Engineer: The target is the bacterial acyl-coenzyme A thioesterase PaaI: MMASSRANLEFLKRYFARDVFAESCGIELVEASNGTATAVVRIEERHLNGIGIVHGGLLFTLADMAFAAAAHTRGHVSVSVSSTISYIKAGRGKTLLAKAREIARNRRLATYAVDLVDETGEVIAAFQGLAYVKNDPLPDLGE

The starting minibinder is: SDEQLKLQVIAVFQAFPEYDPDHIEEELDEVGEDTEQHIRANTSNPEVIEELDALVRELVEEIRRAAQ

The two are predicted to dock like this:
Amino acid sequence: MMASSRANLEFLKRYFARDVFAESCGIELVEASNGTATAVVRIEERHLNGIGIVHGGLLFTLADMAFAAAAHTRGHVSVSVSSTISYIKAGRGKTLLAKAREIARNRRLATYAVDLVDETGEVIAAFQGLAYVKNDPLPDLGE
Amino acid sequence: SDEQLKLQVIAVFQAFPEYDPDHIEEELDEVGEDTEQHIRANTSNPEVIEELDALVRELVEEIRRAAQ
């Protein structure tokens, strides 16, 4: 069987399906390959904060999923060391995407930038994550 | 900021290191080198670089000592 970006996506969707918190938020992984990943969420009433804009915690969780997926595209277990988010504009769109890209990757540390955008492509938040790369390869998930 | 960078350095060595006892020196060399590179990517202030390089050396030595 030949590896492809879709094959990598399907594996990572199964791997991260165990993240019940992200799943409960309605977050889905839609692209993942070669140090990049995109996660999406459809905004519902339950995602809004007390003043009616998208909850900052939802935005962080969306970005964190894309960050984690992007880090794992390289084939080793990686863990988050530090993450920072800046909220740039009020989230009022119906569909939000987090687009992660690898800024740097060394033997033990890798850095990712994640842009959160609405359906018009406007950036509503910016996230940066630092990951520790372990020696462990991604596990065999079985059937 | 330089203070956030310092916290990141500490977090690298303290939050998640599960060092393999059979390969601890190699792993410490690798993480030490990567952390020094990370520092230089995030500040150009030579006094901060000197301080954080010294912190990395202290953290590496603490882990090495604890592993004995």

Analyst: Every structure here, and every gain, loss or tie, is a computed estimate rather than a measurement.

Engineer: What does p.Glu18Asp+p.Glu27Lys do to the starting binder?

Analyst: Binder Glu18, in helix 1, has no lasting target contact. Glu27, in helix 2, forms a salt bridge with target Arg108 and a hydrogen bond with target Tyr132. By the model, this design is less likely to bind, and its placement is uncertain. Lysine probably repels the arginine that glutamate attracts, though the two changes are not separated.

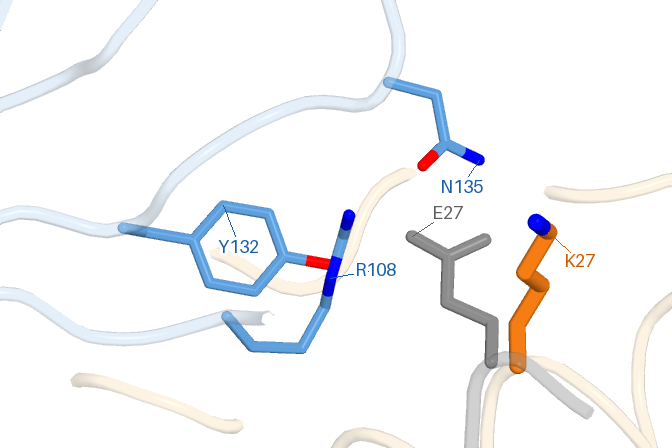
The p.Glu27Lys change beside target Arg108, Tyr132 and Asn135, with the old side chain gray, the new one orange and target residues blue. Only one of the repeated predictions is pictured each time, with dashes for its possible hydrogen bonds; some don't hold up in repeat predictions, and the text doesn't count them.

Engineer: What about p.Gln8Leu+p.Thr35Leu+p.Gln37Tyr?

Analyst: Binder Gln8, in helix 1, hydrogen-bonds to target Ser82 and lies against Leu130. In binder helix 2, Thr35 grazes target Leu109 and Gln37 hydrogen-bonds to target Asn106. The predicted effect is negative, with no reliable bound arrangement. Losing the glutamines' hydrogen bonds may be the cost, but no single change can be blamed.

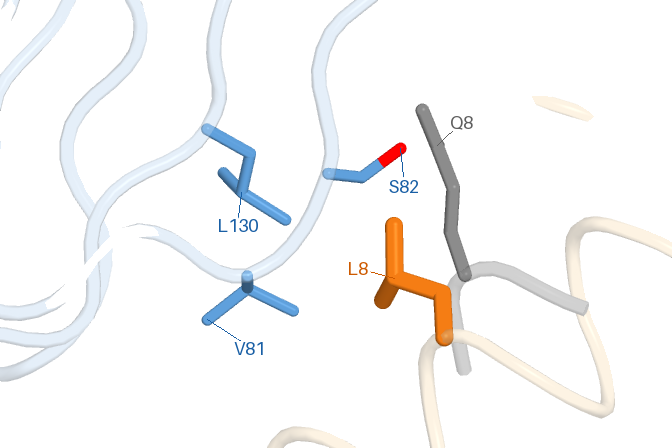
The p.Gln8Leu change with target Val81, Ser82 and Leu130.

Engineer: And p.Val31Asp alone?

Analyst: Binder Val31, in helix 2, rests against target Arg108 and Tyr132. The design is less likely to bind, by the model, which cannot place it with confidence. Despite the nearby arginine, this spot seems to favor nonpolar contact, and partly burying a carboxylate is costly.

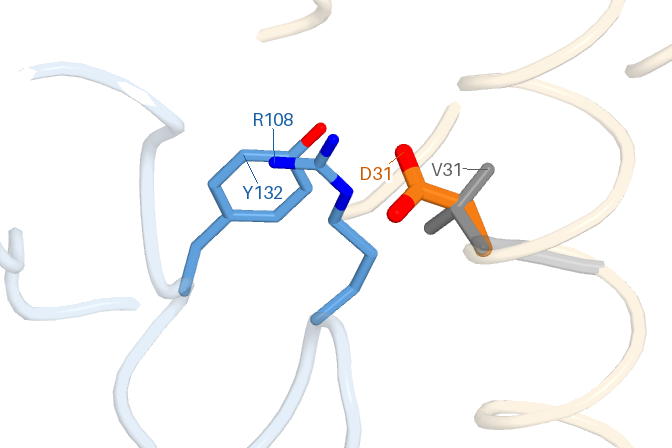
The p.Val31Asp change laid onto the earlier design's pose, with target Arg108 and Tyr132.

Engineer: How does p.Val31Tyr compare?

Analyst: It replaces the same valine against target Arg108 and Tyr132. The predicted effect is negative, and no dependable pose emerges. The ring may be too bulky for the space, so the starting design remains the incumbent.

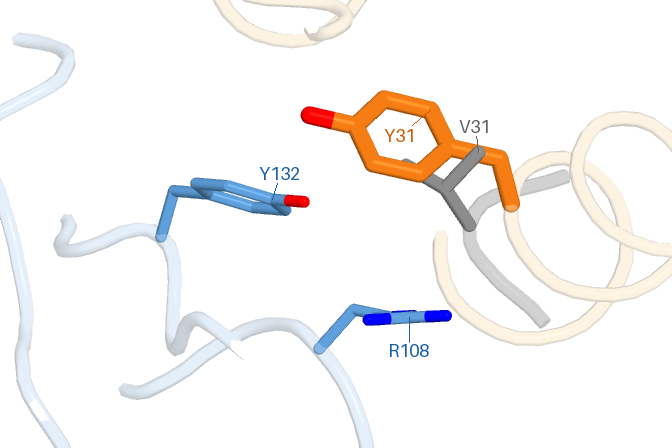
The p.Val31Tyr change with target Arg108 and Tyr132.

Engineer: And p.Val31Leu?

Analyst: Again the valine touching target Arg108 and Tyr132 is replaced. The predicted effect is neutral, so the incumbent stays. Leucine keeps both contacts. Nearby, binder His38 gains contact with target Leu109, while binder Glu27 loses its hydrogen bond to target Tyr132. Together, these variants suggest that binder position 31 suits a modest aliphatic side chain.

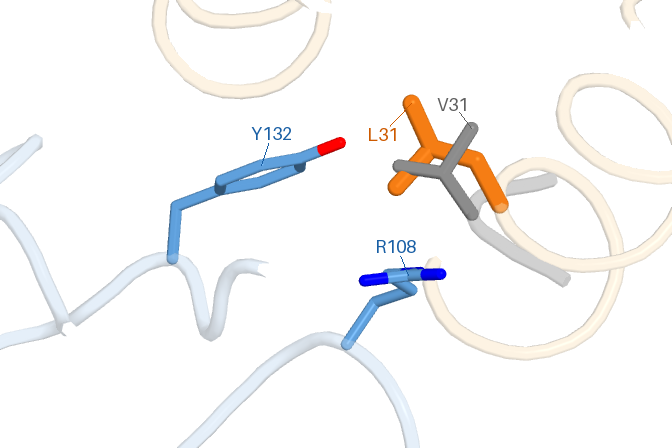
The p.Val31Leu change with target Arg108 and Tyr132.

Engineer: What happens with p.Tyr19Phe?

Analyst: Binder Tyr19, in helix 1, only brushes target Tyr132. By the model, the design is about as likely to bind as the incumbent, which is retained. Phenylalanine makes the same faint contact, so the hydroxyl appears to add little in this pose.

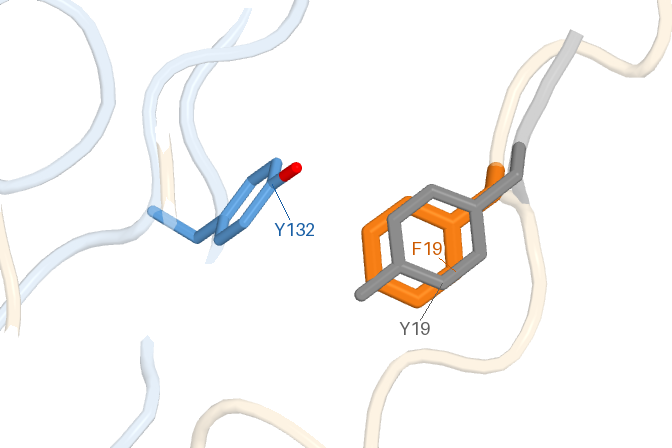
The p.Tyr19Phe change with target Tyr132.

Engineer: What about p.Phe16Arg+p.Glu33Asp+p.Asp34Glu?

Analyst: Binder Phe16, in helix 1, lies against target Val79 and Ser80. In binder helix 2, Glu33 forms a salt bridge with target Arg107, and Asp34 hydrogen-bonds to the target's loop backbone from Arg107 to Leu109. The predicted effect is strongly negative, leaving no trustworthy pose. Putting a charge where a ring meets the target's strand is a plausible cause, although the altered lengths of the acids could also matter.

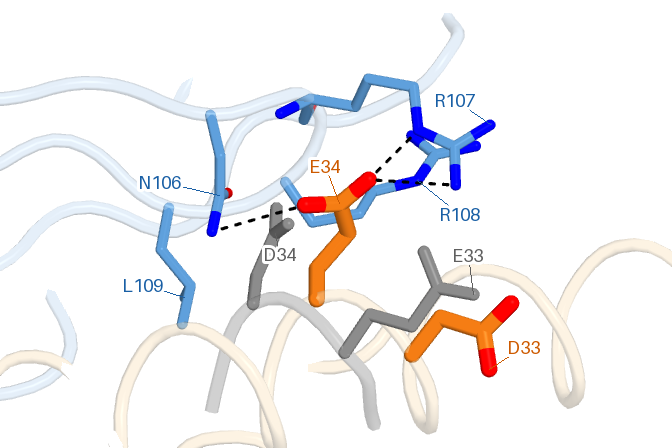
The p.Asp34Glu and p.Glu33Asp changes with target Asn106, Arg107, Arg108 and Leu109.

Engineer: How does p.Ala11Val+p.Gln37Leu+p.His38Glu fare?

Analyst: Binder Ala11, in helix 1, skims target Val81. In binder helix 2, Gln37 hydrogen-bonds to target Asn106 and His38 leans on target Leu130. The model makes this design much less likely to bind and cannot settle its position. Leucine cannot keep the side-chain hydrogen bond, and glutamate brings charge to a nonpolar patch; either could contribute.

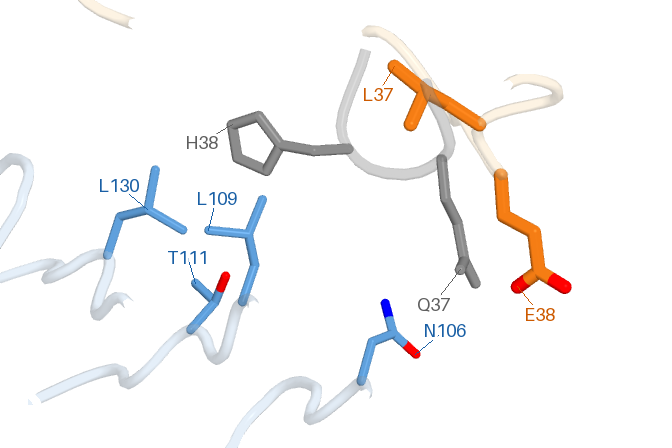
The p.His38Glu and p.Gln37Leu changes laid onto the earlier design's pose, with target Asn106, Leu109, Thr111 and Leu130.

Engineer: What does p.Phe13Leu do?

Analyst: Binder Phe13 is in helix 1 and makes no sustained contact with the target. The predicted effect is positive, and this design becomes the incumbent. Leu13 stays off the target too, but the interface shifts. Binder Ala15 now meets target Tyr132, and binder Tyr19 meets target Val79 and Lys134. Binder Glu27 loses its hydrogen bond to target Tyr132, and binder Glu30 its salt bridge to target Arg108. The effect looks indirect, perhaps through altered packing among the binder's helices.

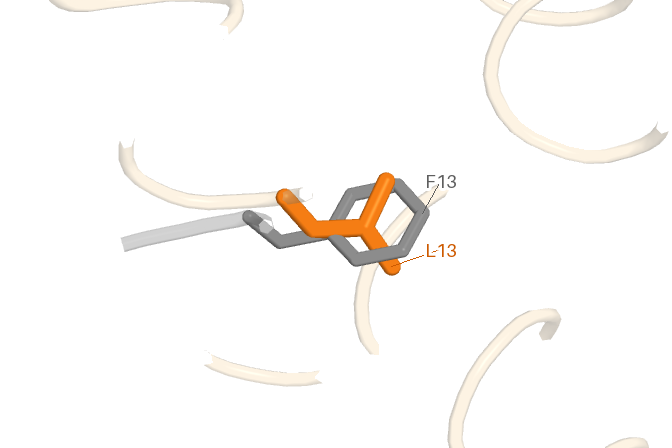
The p.Phe13Leu change, with no target residue close enough to be drawn.

Engineer: On that incumbent, what about p.Phe16Glu+p.Tyr19Glu+p.Asp20Leu?

Analyst: Binder Phe16 now rests on target Tyr132, and binder Tyr19 on target Val79 and Lys134. Asp20, in the binder's following loop, forms a salt bridge with target Arg108 and hydrogen-bonds to target Tyr132 and the Asn135 backbone. By the model, the design is far less likely to bind. No convincing pose remains, probably because charges replace the packing rings while a nonpolar residue replaces the polar anchor.

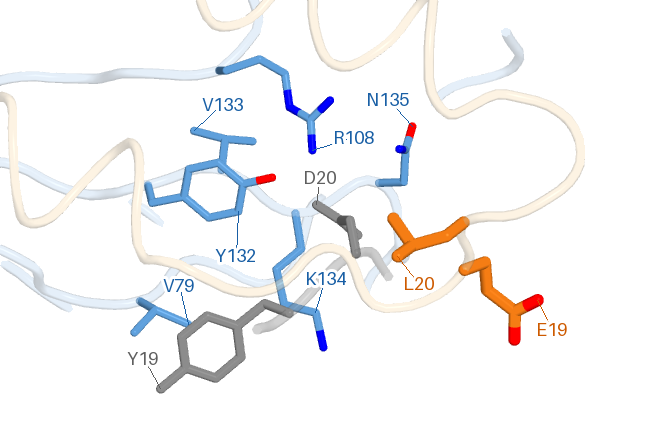
The p.Asp20Leu and p.Tyr19Glu changes laid onto the earlier design's pose, with target Val79, Arg108, Tyr132, Lys134 and Asn135.

Engineer: And p.Glu27Asp+p.Asp34Glu?

Analyst: Binder Glu27 now pairs with target Arg107 and Arg108 and hydrogen-bonds to target Asn135. Binder Asp34 sits against target Asn106 and Arg108, with hydrogen bonds involving backbone atoms. The design is more likely to bind, by the model, and takes over as incumbent.

Asp27 keeps the links to target Arg108 and Asn135 but gives up Arg107. Glu34 adds a hydrogen bond to target Asn106, and its bond to the target backbone moves from Arg108 to Arg107. Binder Tyr19 and Asp20 also engage target Lys134 more closely. The new lengths may fit these loops better while preserving charge, though neither change is isolated. Glu34 also appears in an earlier unfavorable combination, so its context seems to matter.

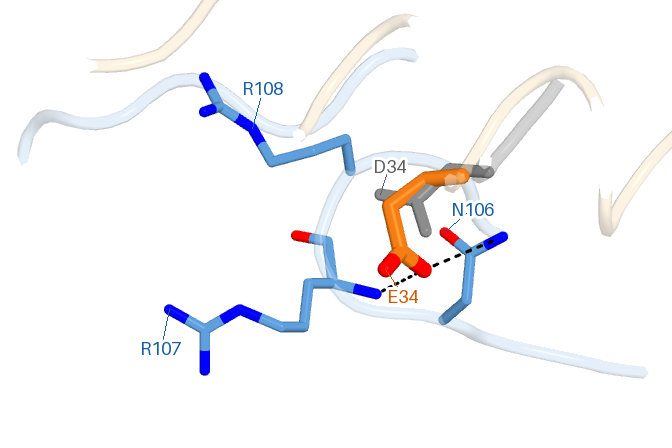
The p.Asp34Glu change with target Asn106, Arg107 and Arg108.

Engineer: What comes of p.Gln4Leu+p.Glu36Met+p.Glu58Lys?

Analyst: Binder Gln4, early in helix 1, barely reaches target Ser82 and Thr84. Glu36 in helix 2 and Glu58 in helix 3 have no persistent target contacts. The predicted effect is positive, and all three changes pass into the new incumbent. Leu4 settles against target Thr84, and binder Gln8 regains contact and a hydrogen bond with target Ser82. Leucine may steady this end of the helix on the strand, but Met36 and Lys58, though still off the target, could contribute indirectly.

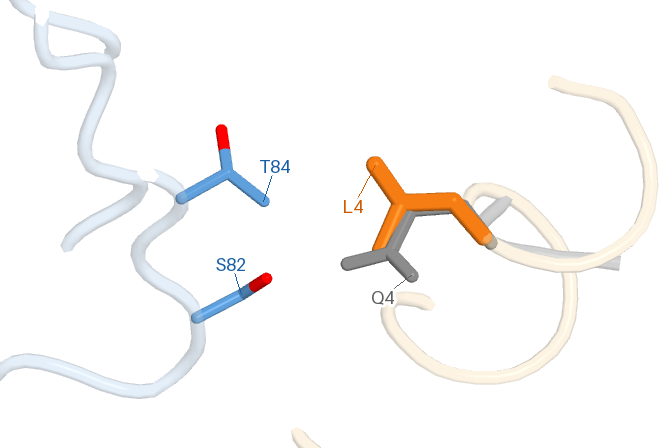
The p.Gln4Leu change with target Ser82 and Thr84.

Engineer: What about p.Ala11Lys+p.Ala15Met+p.Phe16Ile?

Analyst: In binder helix 1, Ala11 now sits against target Val81, while Ala15 and Phe16 meet target Tyr132. Binding is much less likely, by the model, and the pose is unresolved. Long side chains in place of the alanines may push the helix away, and isoleucine lacks the ring's flat face.

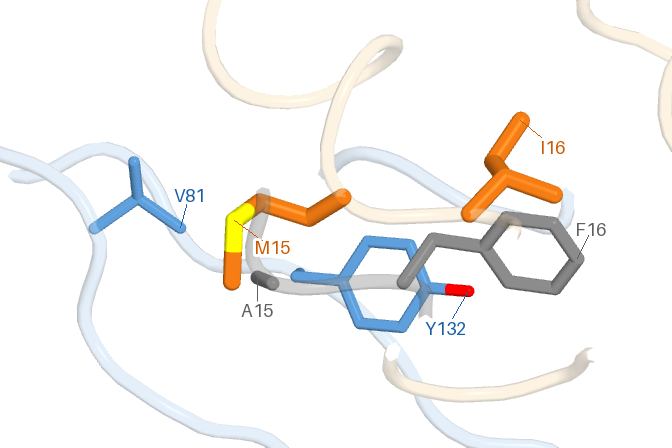
The p.Ala15Met and p.Phe16Ile changes with target Val81 and Tyr132.

Engineer: And p.Asp27Leu+p.Glu30Leu?

Analyst: Binder Asp27 pairs with target Arg108 and hydrogen-bonds to target Asn135. Binder Glu30, a helical turn along, forms salt bridges with target Arg107 and Arg108. The predicted effect is large and negative, with no credible placement. Leucines offer neither charge nor side-chain hydrogen bonds, which probably leaves the arginines poorly partnered.

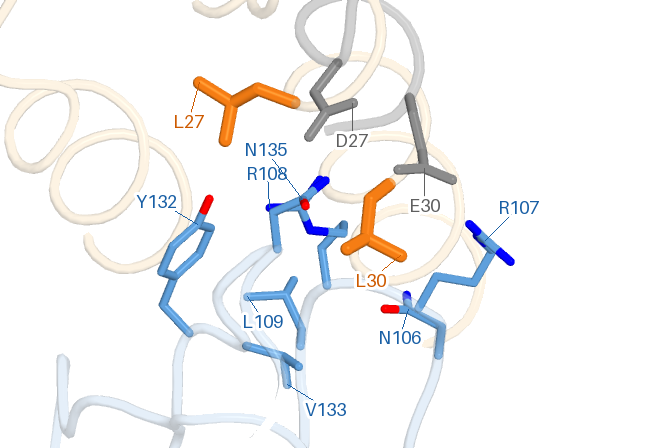
The p.Glu30Leu and p.Asp27Leu changes laid onto the earlier design's pose, with target residues including Arg107, Arg108 and Asn135.

Engineer: What does p.Val12Ala do?

Analyst: Binder Val12, in helix 1, nestles against target Leu109. The model rates this design less likely to bind. Alanine still touches that leucine, but binder Gln8 loses its hydrogen bond to target Ser82. The smaller side chain presumably fills the space less well and loosens the helix's seating.

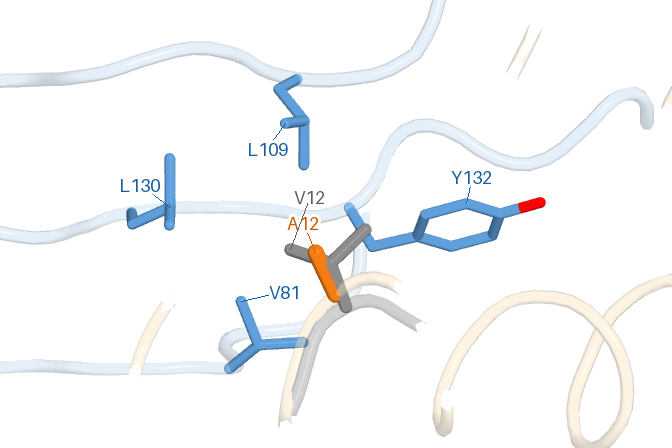
The p.Val12Ala change with target Val81, Leu109, Leu130 and Tyr132.

Engineer: How about p.Phe16Leu+p.His23Met?

Analyst: Binder Phe16 contacts target Tyr132, and His23, in the binder's loop, contacts target Asn135. The predicted effect is strongly negative. Leu16 still reaches target Tyr132, but Met23 leaves Asn135 and only grazes that tyrosine. Binder Val31 gains contact with it too, while binder Gln8 and Ala11 come away from target Ser82 and Val81. Helix 1 seems to lose its seating, though either change could be responsible.

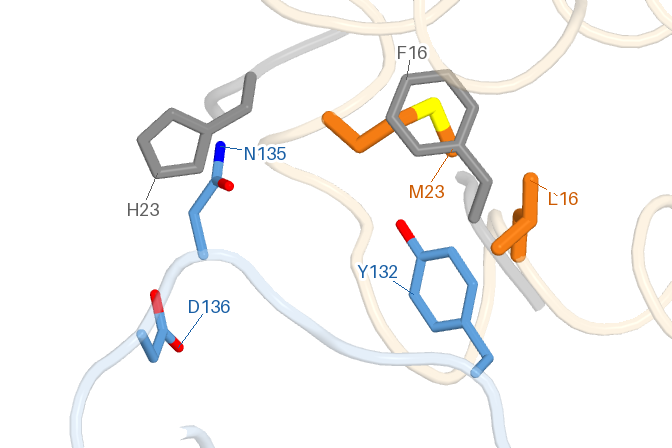
The p.His23Met and p.Phe16Leu changes with target Tyr132, Asn135 and Asp136.

Engineer: Which design is best overall?

Analyst: The incumbent, carrying p.Gln4Leu+p.Phe13Leu+p.Glu27Asp+p.Asp34Glu+p.Glu36Met+p.Glu58Lys. By the model, it is far more likely to bind than the starting design, and its interface is confidently predicted.

Its sequence is: SDELLKLQVIAVLQAFPEYDPDHIEEDLDEVGEETMQHIRANTSNPEVIEELDALVRKLVEEIRRAAQ

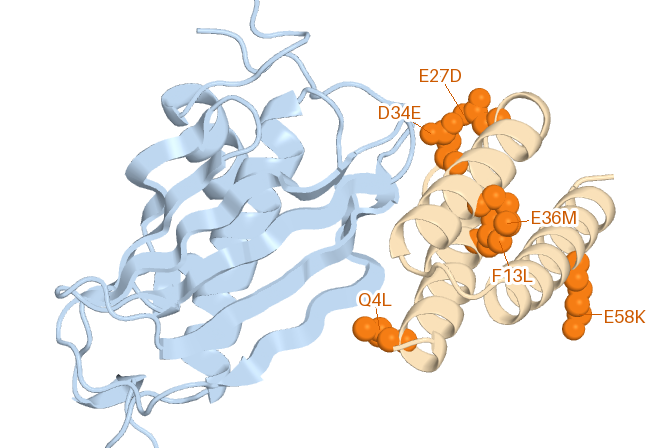
The whole final complex, with the target pale blue, the binder pale orange and side chains that differ from the start as orange spheres.

Engineer: What does this target want from a binder?

Analyst: The predictions favor a snug, mostly nonpolar helix against the target's strands. Binder Leu4 meets target Thr84, Val12 meets Leu109, and the small Ala11 and Ala15 meet Val81 and Tyr132. Aromatic binder residues 16 and 19 cover target Tyr132, Val79 and Lys134, and binder Gln8 hydrogen-bonds to target Ser82. Behind this face, leucine is favored over phenylalanine at binder position 13.

For the target's loops, the predictions favor acids at binder positions 20, 27 and 30 facing Arg107 and Arg108, with binder Glu34 and Gln37 hydrogen-bonding to Asn106. Binder position 31 suits valine or leucine, and binder His23 and His38 rest on target Asn135 and Leu130, respectively.

They argue against shrinking binder Val12 or putting aspartate or tyrosine at position 31. Removing or reversing those acidic charges, enlarging the alanines and replacing Phe16 also look unfavorable, although that evidence comes only from combined changes.